Q: The target is a DUF1878 family protein from Bacillaceae: MEAIHKRLDKIEFHMRLLAKMKEEGEYPFYRMVIEQGLTEEELIEVYKLCAEVNKKMHEQVEEGLLSRSSLLTHFVGMLNIKLDPLSTIRAIQAQEKLYQELMETLLKVSPYR

The starting binder is a nanobody, numbered sequentially rather than by an antibody scheme: EVQLVESGGGLVQPGGSLTLSCAASGFTVDDASMAWYRQAPGKKRELVAFIYTIGVIEYMDSVKGRFTISRDNAKNSVYLQMNSLRAEDTAVYYCAADDPSLKGLSWGQGTLVTVSS

The predicted pose of the binder on its target:
């Protein structure tokens, strides 16, 4: 049985996300986090993944060796199993401008094109 | 009008500490993801620390454990506490904001940090 304090921690975390969602459609990624039951630790890991793949993308661009398929493979392969890759890419693109270029790059890869 | 004004840069010896401040106007820092970037001479701008709207924090590997990003909603400001400074930390540091109501990132003017004996 999951300890009650962990369930309360997740509920408190989801309440913090809901408090940010003042208007419909404003935070599509936070809505996914709540709907798919992610914990705060799981959200942190998704953001870490975004940062890692984003860094890899910029390194590839600087070297003139951009490989969009390798970035997508990395992202999808490490993405939390609770999250659908395409829906997550679109939700993060709409919510986090820091990752807008990354997500545009991932969306240019078949089959997402 | 969105404005970000950095301050707190200066000259410091290796092992020293500095606190950078970023005063925001035209938006509420609690409603934005906030970041510190840096650009060393002859190098490209790189992300140093990032705080998402919900308070989740990310650091680049080389500063983790030495730097701390924080928000003060009452002062509408973001800070970067830099400890155990190294020569490699020498750079112009920029504050950036990612507000959902804005197109693209907003940037400050930068503040110079020099770590030298």
């Amino acid at each position: 049985m999951e300890a009650i304090h962990k369930r309360l921690d997740k509920i408190e975390f989801h309440m913090r996300l809901l408090a940010k969602m003042k208007e419909e459609g404003e935070y599509p990624f936070y809505r996914m986090v709540i709907e798919q039951g992610l914990t705060e630790e799981e959200l942190i890991e998704v953001y870490k993944l975004c940062a890692e793949v984003n860094k890899k993308m910029h390194e590839q661009v600087e070297e003139g060796l951009l490989s969009r398929s390798s970035l997508l493979t990395h992202f999808v392969g490490m993405l939390n199993i609770k999250l659908d890759p395409l829906s997550t890419i679109r939700a993060i693109q709409a919510q986090e401008k820091l990752y807008q270029e990354l997500m545009e790059t991932l969306l240019k890869v078949s089959p997402y094109r | 009008e969105v404005q970000l004004v950095e301050s707190g840069g200066g000259l410091v010896q290796p092992g020293g500490s500095l606190t950078l401040s970023c005063a925001a106007s035209g938006f509420t820092v609690d409603d934005a993801s906030m970041a510190w970037y840096r650009q060393a001479p002859g190098k490209k701008r790189e992300l140093v620390a990032f705080i998402y709207t919900i308070g989740v924090i990310e650091y680049m590997d080389s500063v983790k454990g030495r730097f701390t990003i924080s928000r003060d909603n009452a002062k509408n400001s973001v800070y970067l506490q830099m400890n155990s400074l190294r020569a490699e930390d020498t750079a112009v540091y920029y504050c950036a904001a990612d507000d959902p109501s804005l197109k693209g990132l907003s940037w400050g003017q930068g503040t110079l940090v020099t770590v030298s004996s």

Where does it sit?

A: All structures and binding outcomes here are computed predictions, not measurements. The nanobody's CDR2 lies against target helices bearing Leu17, Tyr30, Ile44 and Tyr47. CDR1 forms salt bridges with the target's Lys20 and Lys22, while CDR3 meets target loops at Tyr27 and Lys97.

Q: What does p.Lys103Trp do in CDR3?

A: Lys103 only grazes the target's Lys97. The mutation is predicted to impair binding. The design cannot be placed reliably on the target, and so faint an original contact does not explain why.

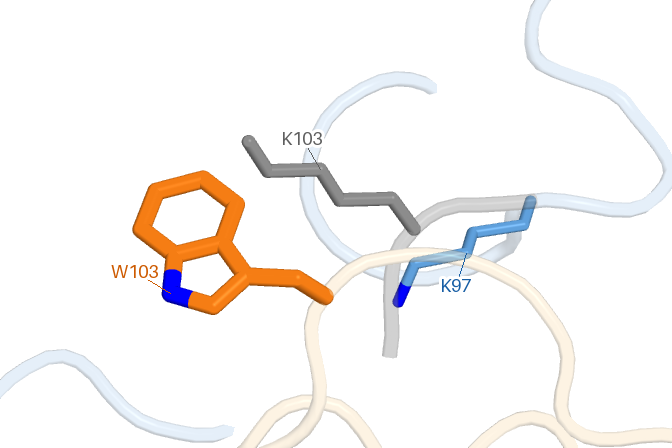
The p.Lys103Trp site beside target Lys97, with the old side chain gray, the new one orange and target residues blue. These views use one predicted model apiece and draw its polar contacts as dashes; a bond that most other predictions lack is treated as absent in the text.

Q: And p.Tyr52His, in CDR2?

A: Tyr52 rests against the target's Tyr47, Glu96 and Tyr99, hydrogen bonding to Tyr99. Predicted binding is essentially unchanged, so the start remains the current lead. Histidine keeps only the Tyr47 contact. Nearby shifts may compensate: binder Asp31 and Phe50 gain packing against target Lys22 and Tyr99 respectively, while binder Ile54 trades target Tyr30 for Tyr47.

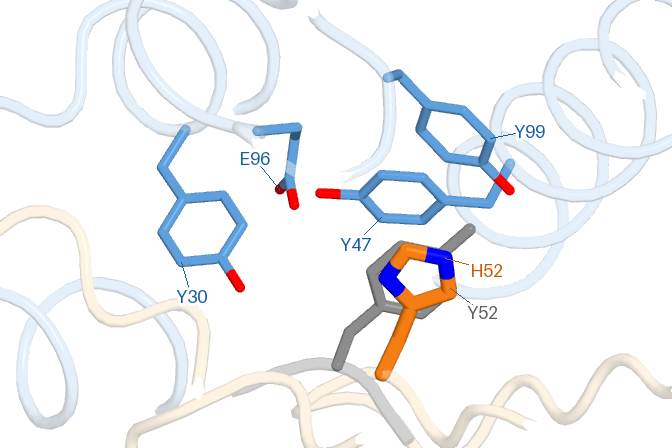
Mutation p.Tyr52His among target Tyr30, Tyr47, Glu96 and Tyr99.

Q: What about p.Glu58Asp?

A: Glu58, in CDR2, lies against the target's Lys48 and hydrogen bonds to its backbone. Shortening it is predicted to impair binding. The resulting pose is uncertain, but aspartate may not reach that backbone.

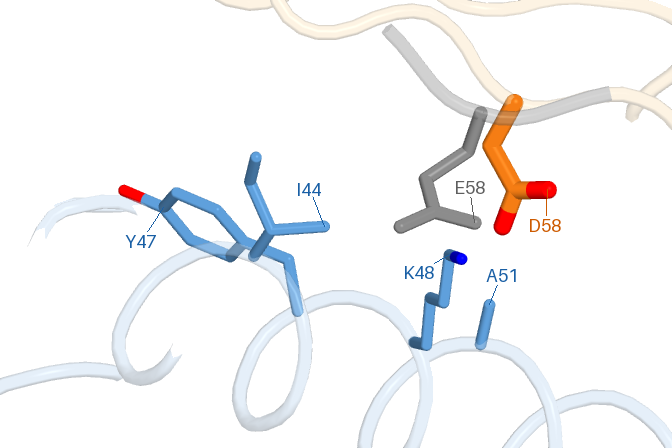
Mutation p.Glu58Asp with target Ile44, Tyr47, Lys48 and Ala51.

Q: How does p.Ile54Met fare?

A: Ile54, also in CDR2, nestles against the target's Leu17 and Tyr30. Methionine is predicted to impair binding. No dependable pose emerges; perhaps a flexible, unbranched chain fits this spot less snugly.

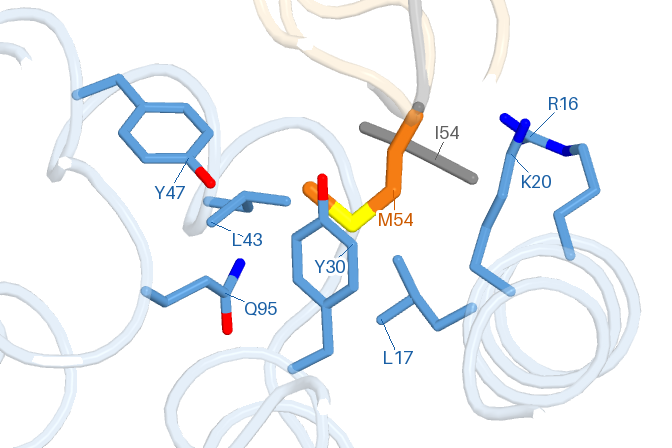
The p.Ile54Met design laid onto the earlier pose, near target Leu17, Tyr30 and Tyr47.

Q: And p.Ser33Asp, in CDR1?

A: Ser33 hydrogen bonds to the target's Glu96. The prediction is impaired binding. The geometry is unresolved, though placing a negative charge beside glutamate would plausibly cause repulsion.

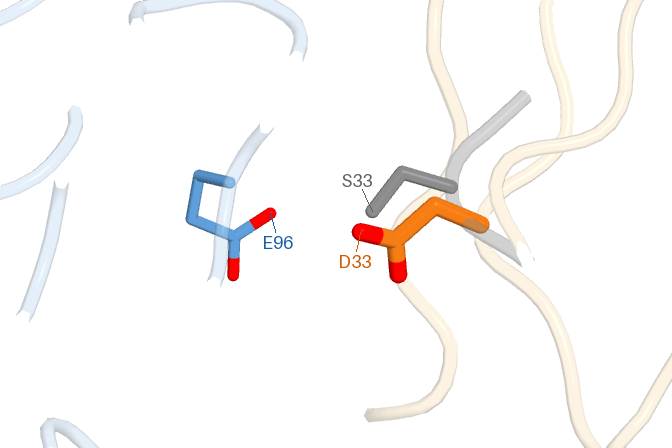
Mutation p.Ser33Asp beside target Glu96.

Q: What happens with p.Val56Ile?

A: Val56, in CDR2, touches the target's Ile44. This mutation is predicted to improve binding greatly, and the design becomes the current lead. Isoleucine keeps that contact and reaches target Leu43 and Tyr47, although binder Asp98 loses its hydrogen bond to the backbone of target Leu98. The extra carbon probably fills out a hydrophobic patch on the helix.

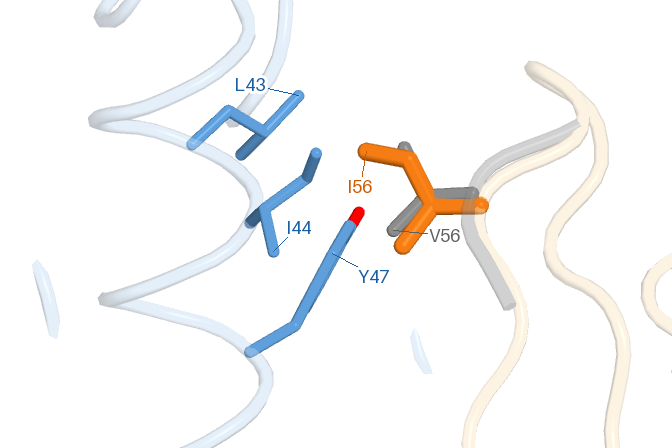
Mutation p.Val56Ile with target Leu43, Ile44 and Tyr47.

Q: With Ile56 carried forward, what does p.Tyr52Met do?

A: Tyr52 still meets the target's Tyr47, Glu96 and Tyr99. Methionine is predicted to impair binding severely. Its contacts cannot be assigned, but it lacks the flat ring and hydroxyl that seem to suit these neighbours.

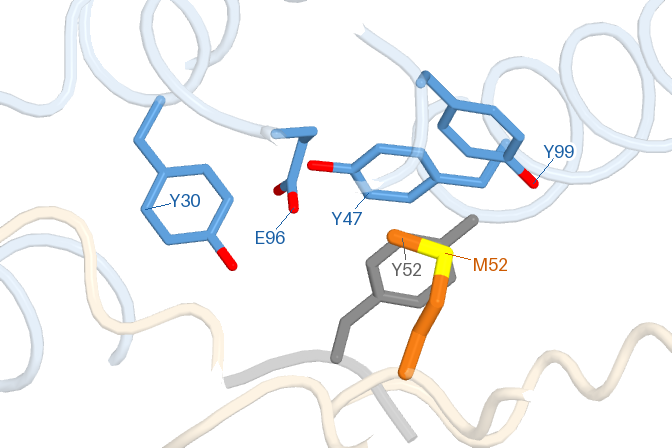
Mutation p.Tyr52Met amid target Tyr30, Tyr47, Glu96 and Tyr99.

Q: And p.Tyr52His on this background?

A: It replaces the same tyrosine, with its hydrogen bond to target Tyr99. This time, binding is predicted to be greatly impaired, with no trustworthy pose. The earlier compensating shifts may be unavailable alongside Ile56. A mutation tolerated in one design need not be tolerated in another.

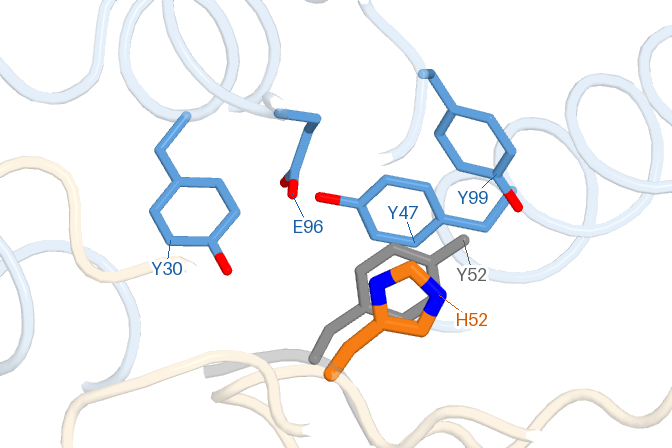
Mutation p.Tyr52His with target Tyr30, Tyr47, Glu96 and Tyr99.

Q: What about p.Ile54Leu?

A: In the current lead, Ile54 contacts the target's Arg16, Leu17 and Tyr30, and its backbone hydrogen bonds to Tyr30. Leucine is predicted to impair binding sharply. The placement is uncertain, but together with methionine, this suggests that isoleucine's shape, branched next to the backbone, matters beyond hydrophobicity.

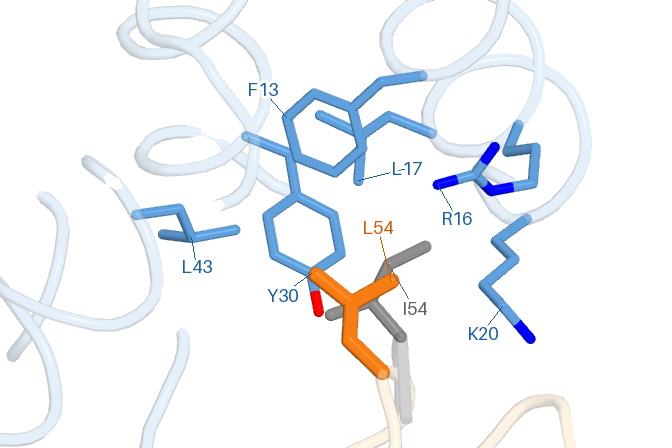
Mutation p.Ile54Leu near target Arg16, Leu17 and Tyr30.

Q: How does p.Pro100Gly turn out?

A: Pro100, in CDR3, leans on the target's Tyr27. A large impairment of binding is predicted, and the pose is unclear. Glycine probably gives up both the ring contact and the stiffness that proline lends the loop.

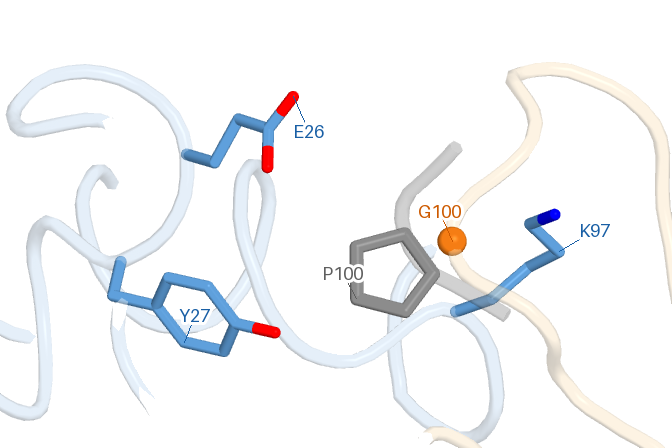
Mutation p.Pro100Gly with target Glu26, Tyr27 and Lys97.

Q: And p.Asp98Trp, in the same loop?

A: Asp98 lies against the target's Lys97, forming a salt bridge and a hydrogen bond to its backbone, though it is also near the like-charged target Glu96. Tryptophan is predicted to impair binding heavily. No reliable arrangement emerges; lost charge pairing and added bulk could both contribute.

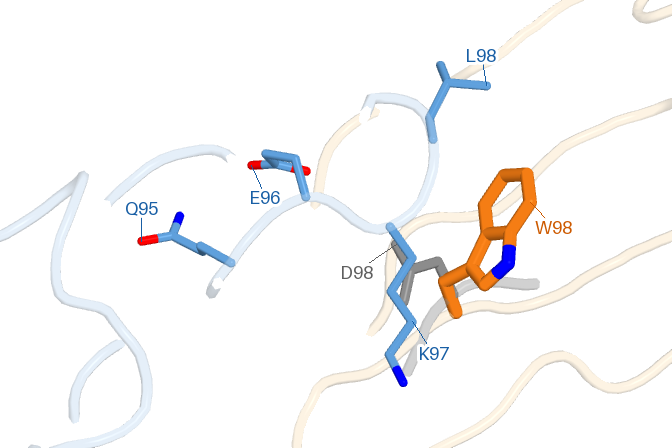
Mutation p.Asp98Trp beside target Gln95, Glu96, Lys97 and Leu98.

Q: What does p.Tyr52Phe do?

A: It removes the hydroxyl through which Tyr52 bonds to the target's Tyr99. That is predicted to impair binding. The ring still meets target Tyr47 and Glu96, but no longer Tyr99. The cost is smaller than with methionine or histidine on this background, suggesting that the six-membered ring and the hydroxyl each contribute.

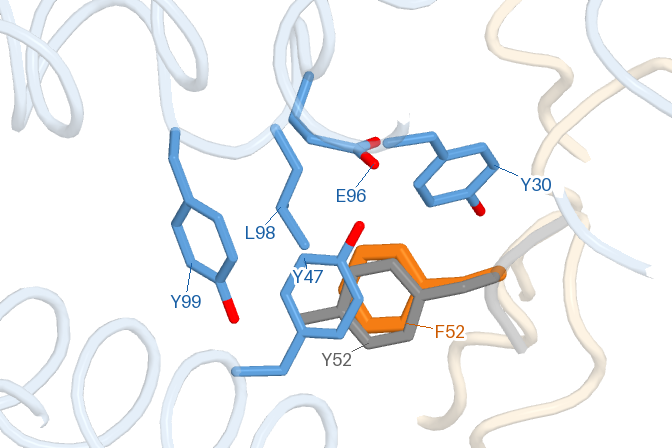
Mutation p.Tyr52Phe near target Tyr47, Glu96 and Tyr99.

Q: What about p.Asp98Glu?

A: This lengthens the acidic side chain paired with the target's Lys97. Binding is predicted to be strongly impaired, and the new contacts are uncertain. Charge alone seems insufficient: aspartate's short reach may be what lets it engage both the lysine's side chain and its backbone.

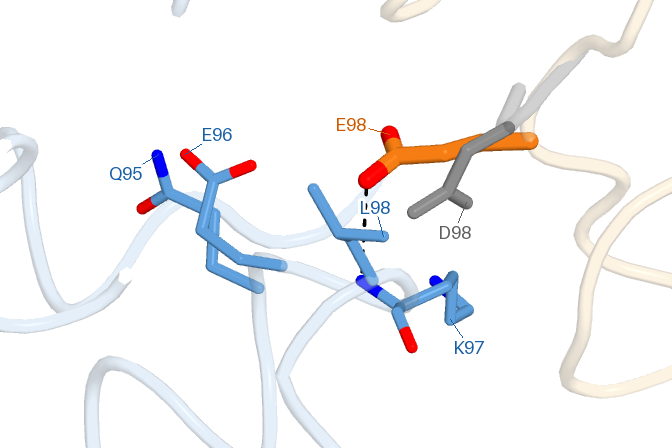
Mutation p.Asp98Glu with target Gln95, Glu96, Lys97 and Leu98.

Q: And p.Thr53Asp, in CDR2?

A: Thr53 hydrogen bonds to the target's Tyr30 and, through its own backbone, to target Lys20. The mutation is predicted to impair binding. Aspartate keeps both bonds and presses against Tyr30, but binder Tyr52 loses contact with target Glu96, and binder Ile54 loses target Arg16 and its backbone bond to Tyr30. A charge here may unsettle the surrounding packing.

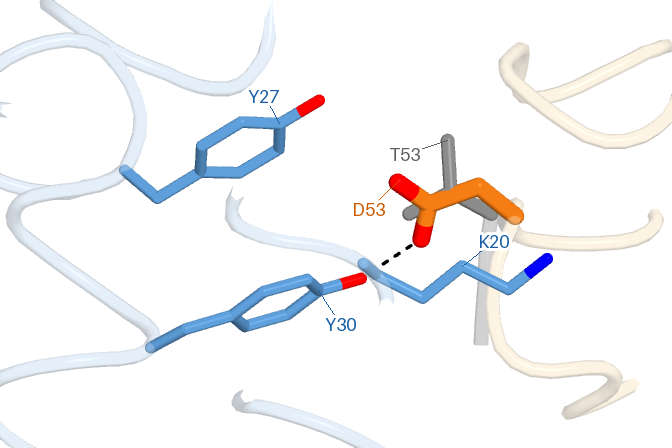
Mutation p.Thr53Asp among target Lys20, Tyr27 and Tyr30.

Q: How does p.Gly104Trp fare?

A: Gly104, in CDR3, just brushes the target's Lys97. Tryptophan is predicted to impair binding. It hardly reaches Lys97 either, while binder Ile54 loses its packing and hydrogen bond with target Tyr30. The bulk may shift the nanobody without adding useful contact.

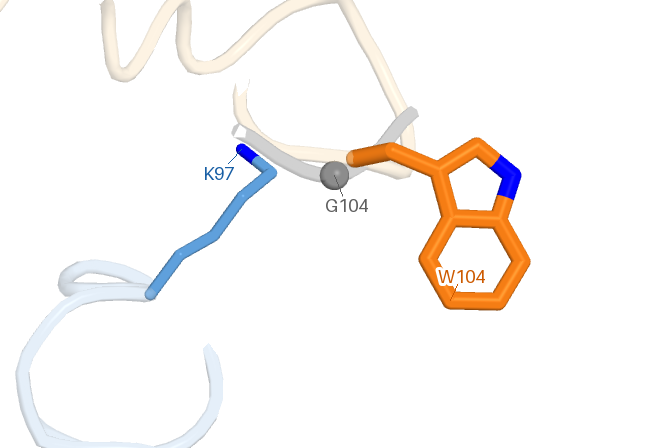
Mutation p.Gly104Trp near target Lys97.

Q: What happens with p.Asp99Val?

A: Asp99, in CDR3, hydrogen bonds through its backbone to the target's Lys97. Valine is predicted to improve binding substantially, making this design the current lead. The backbone bond persists and nothing is added, so the contacts do not explain the gain. Valine might favor a suitable loop shape, or removing a charge might help.

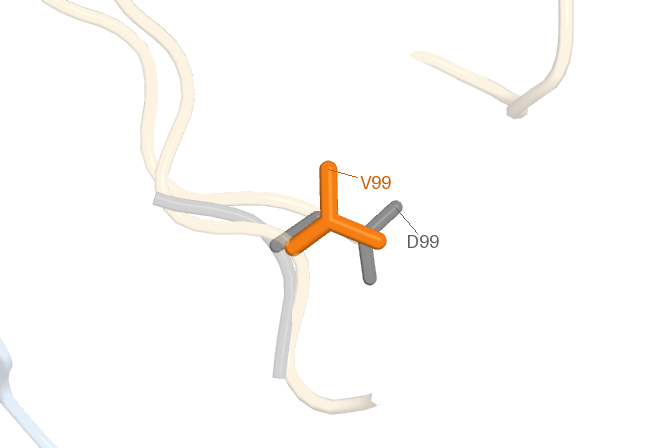
Mutation p.Asp99Val, with no target residue close enough to draw.

Q: With Ile56 and Val99 in place, what does p.Thr53Val do?

A: Here Thr53 touches the target's Tyr27, besides hydrogen bonding to target Lys20 and Tyr30. The mutation is predicted to improve binding and joins the current lead. Valine trades those bonds for packing against Lys20, Tyr27 and Tyr30. Binder Ile54 again loses target Arg16 and its backbone bond to Tyr30, so those losses alone are unlikely to explain the aspartate result. A nonpolar group probably suits the tyrosine rings better, and it may help that binder Arg71 no longer sits near the like-charged Lys20.

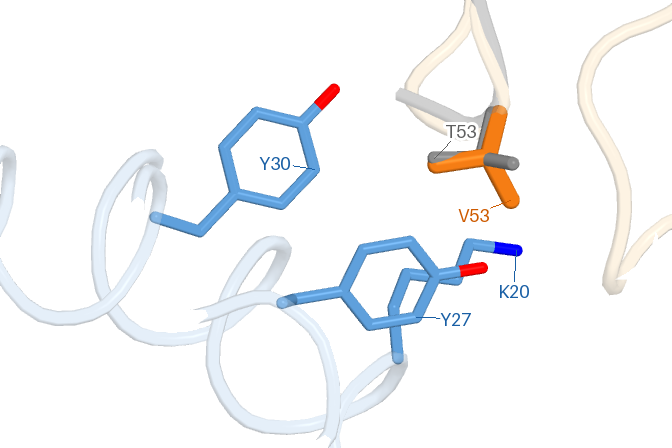
Mutation p.Thr53Val with target Lys20, Tyr27 and Tyr30.

Q: And p.Pro100Asp?

A: Pro100 now rests against the target's Glu26 and Tyr27. Aspartate is predicted to impair binding drastically, so proline stays. The pose is unresolved. As with glycine, losing the rigid ring is a likely cause, and Glu26 may also repel the new charge.

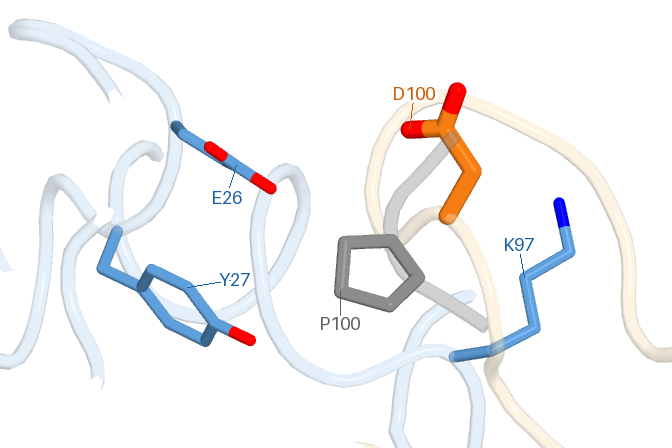
Mutation p.Pro100Asp beside target Glu26, Tyr27 and Lys97.

Q: Which design ranks highest overall?

A: The one carrying p.Thr53Val/p.Val56Ile/p.Asp99Val, which is predicted to bind far better than the start: EVQLVESGGGLVQPGGSLTLSCAASGFTVDDASMAWYRQAPGKKRELVAFIYVIGIIEYMDSVKGRFTISRDNAKNSVYLQMNSLRAEDTAVYYCAADVPSLKGLSWGQGTLVTVSS

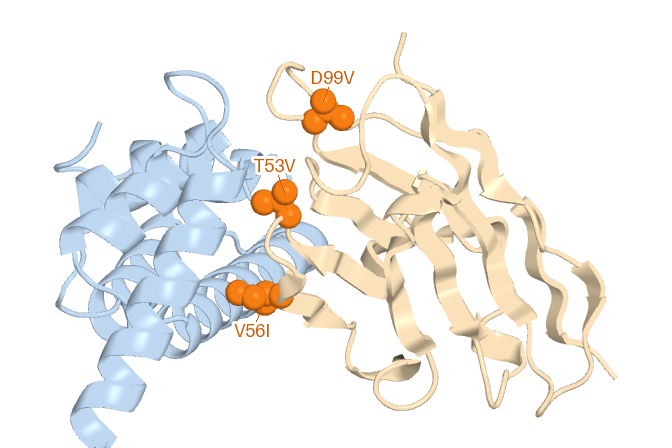
The whole final complex, with the target pale blue, the binder pale orange and side chains that differ from the start as orange spheres.

Q: What does this target want from a binder?

A: The predictions favor a closely fitted, largely hydrophobic CDR2: Val53 against the target's Tyr27 and Tyr30, Ile54 against its Leu17 and Tyr30, and Ile56 across its Leu43, Ile44 and Tyr47. Binder Tyr52 supplies an aromatic ring and a hydroxyl for target Tyr99. In CDR3, they favor the short, acidic Asp98 at target Lys97, valine over aspartate at position 99, and the rigid Pro100 against target Tyr27. Binder Ser33 and Glu58 are worth keeping, and the salt bridges from binder Asp30 and Asp31 persist, though no mutation tests them.

The predictions argue against aspartate at binder positions 33, 53, 58 and 100, and against tryptophan at 98, 103 and 104. Even conservative swaps at 52, 54 and 98 can be costly, apparently because shape and reach matter there as well as chemical class.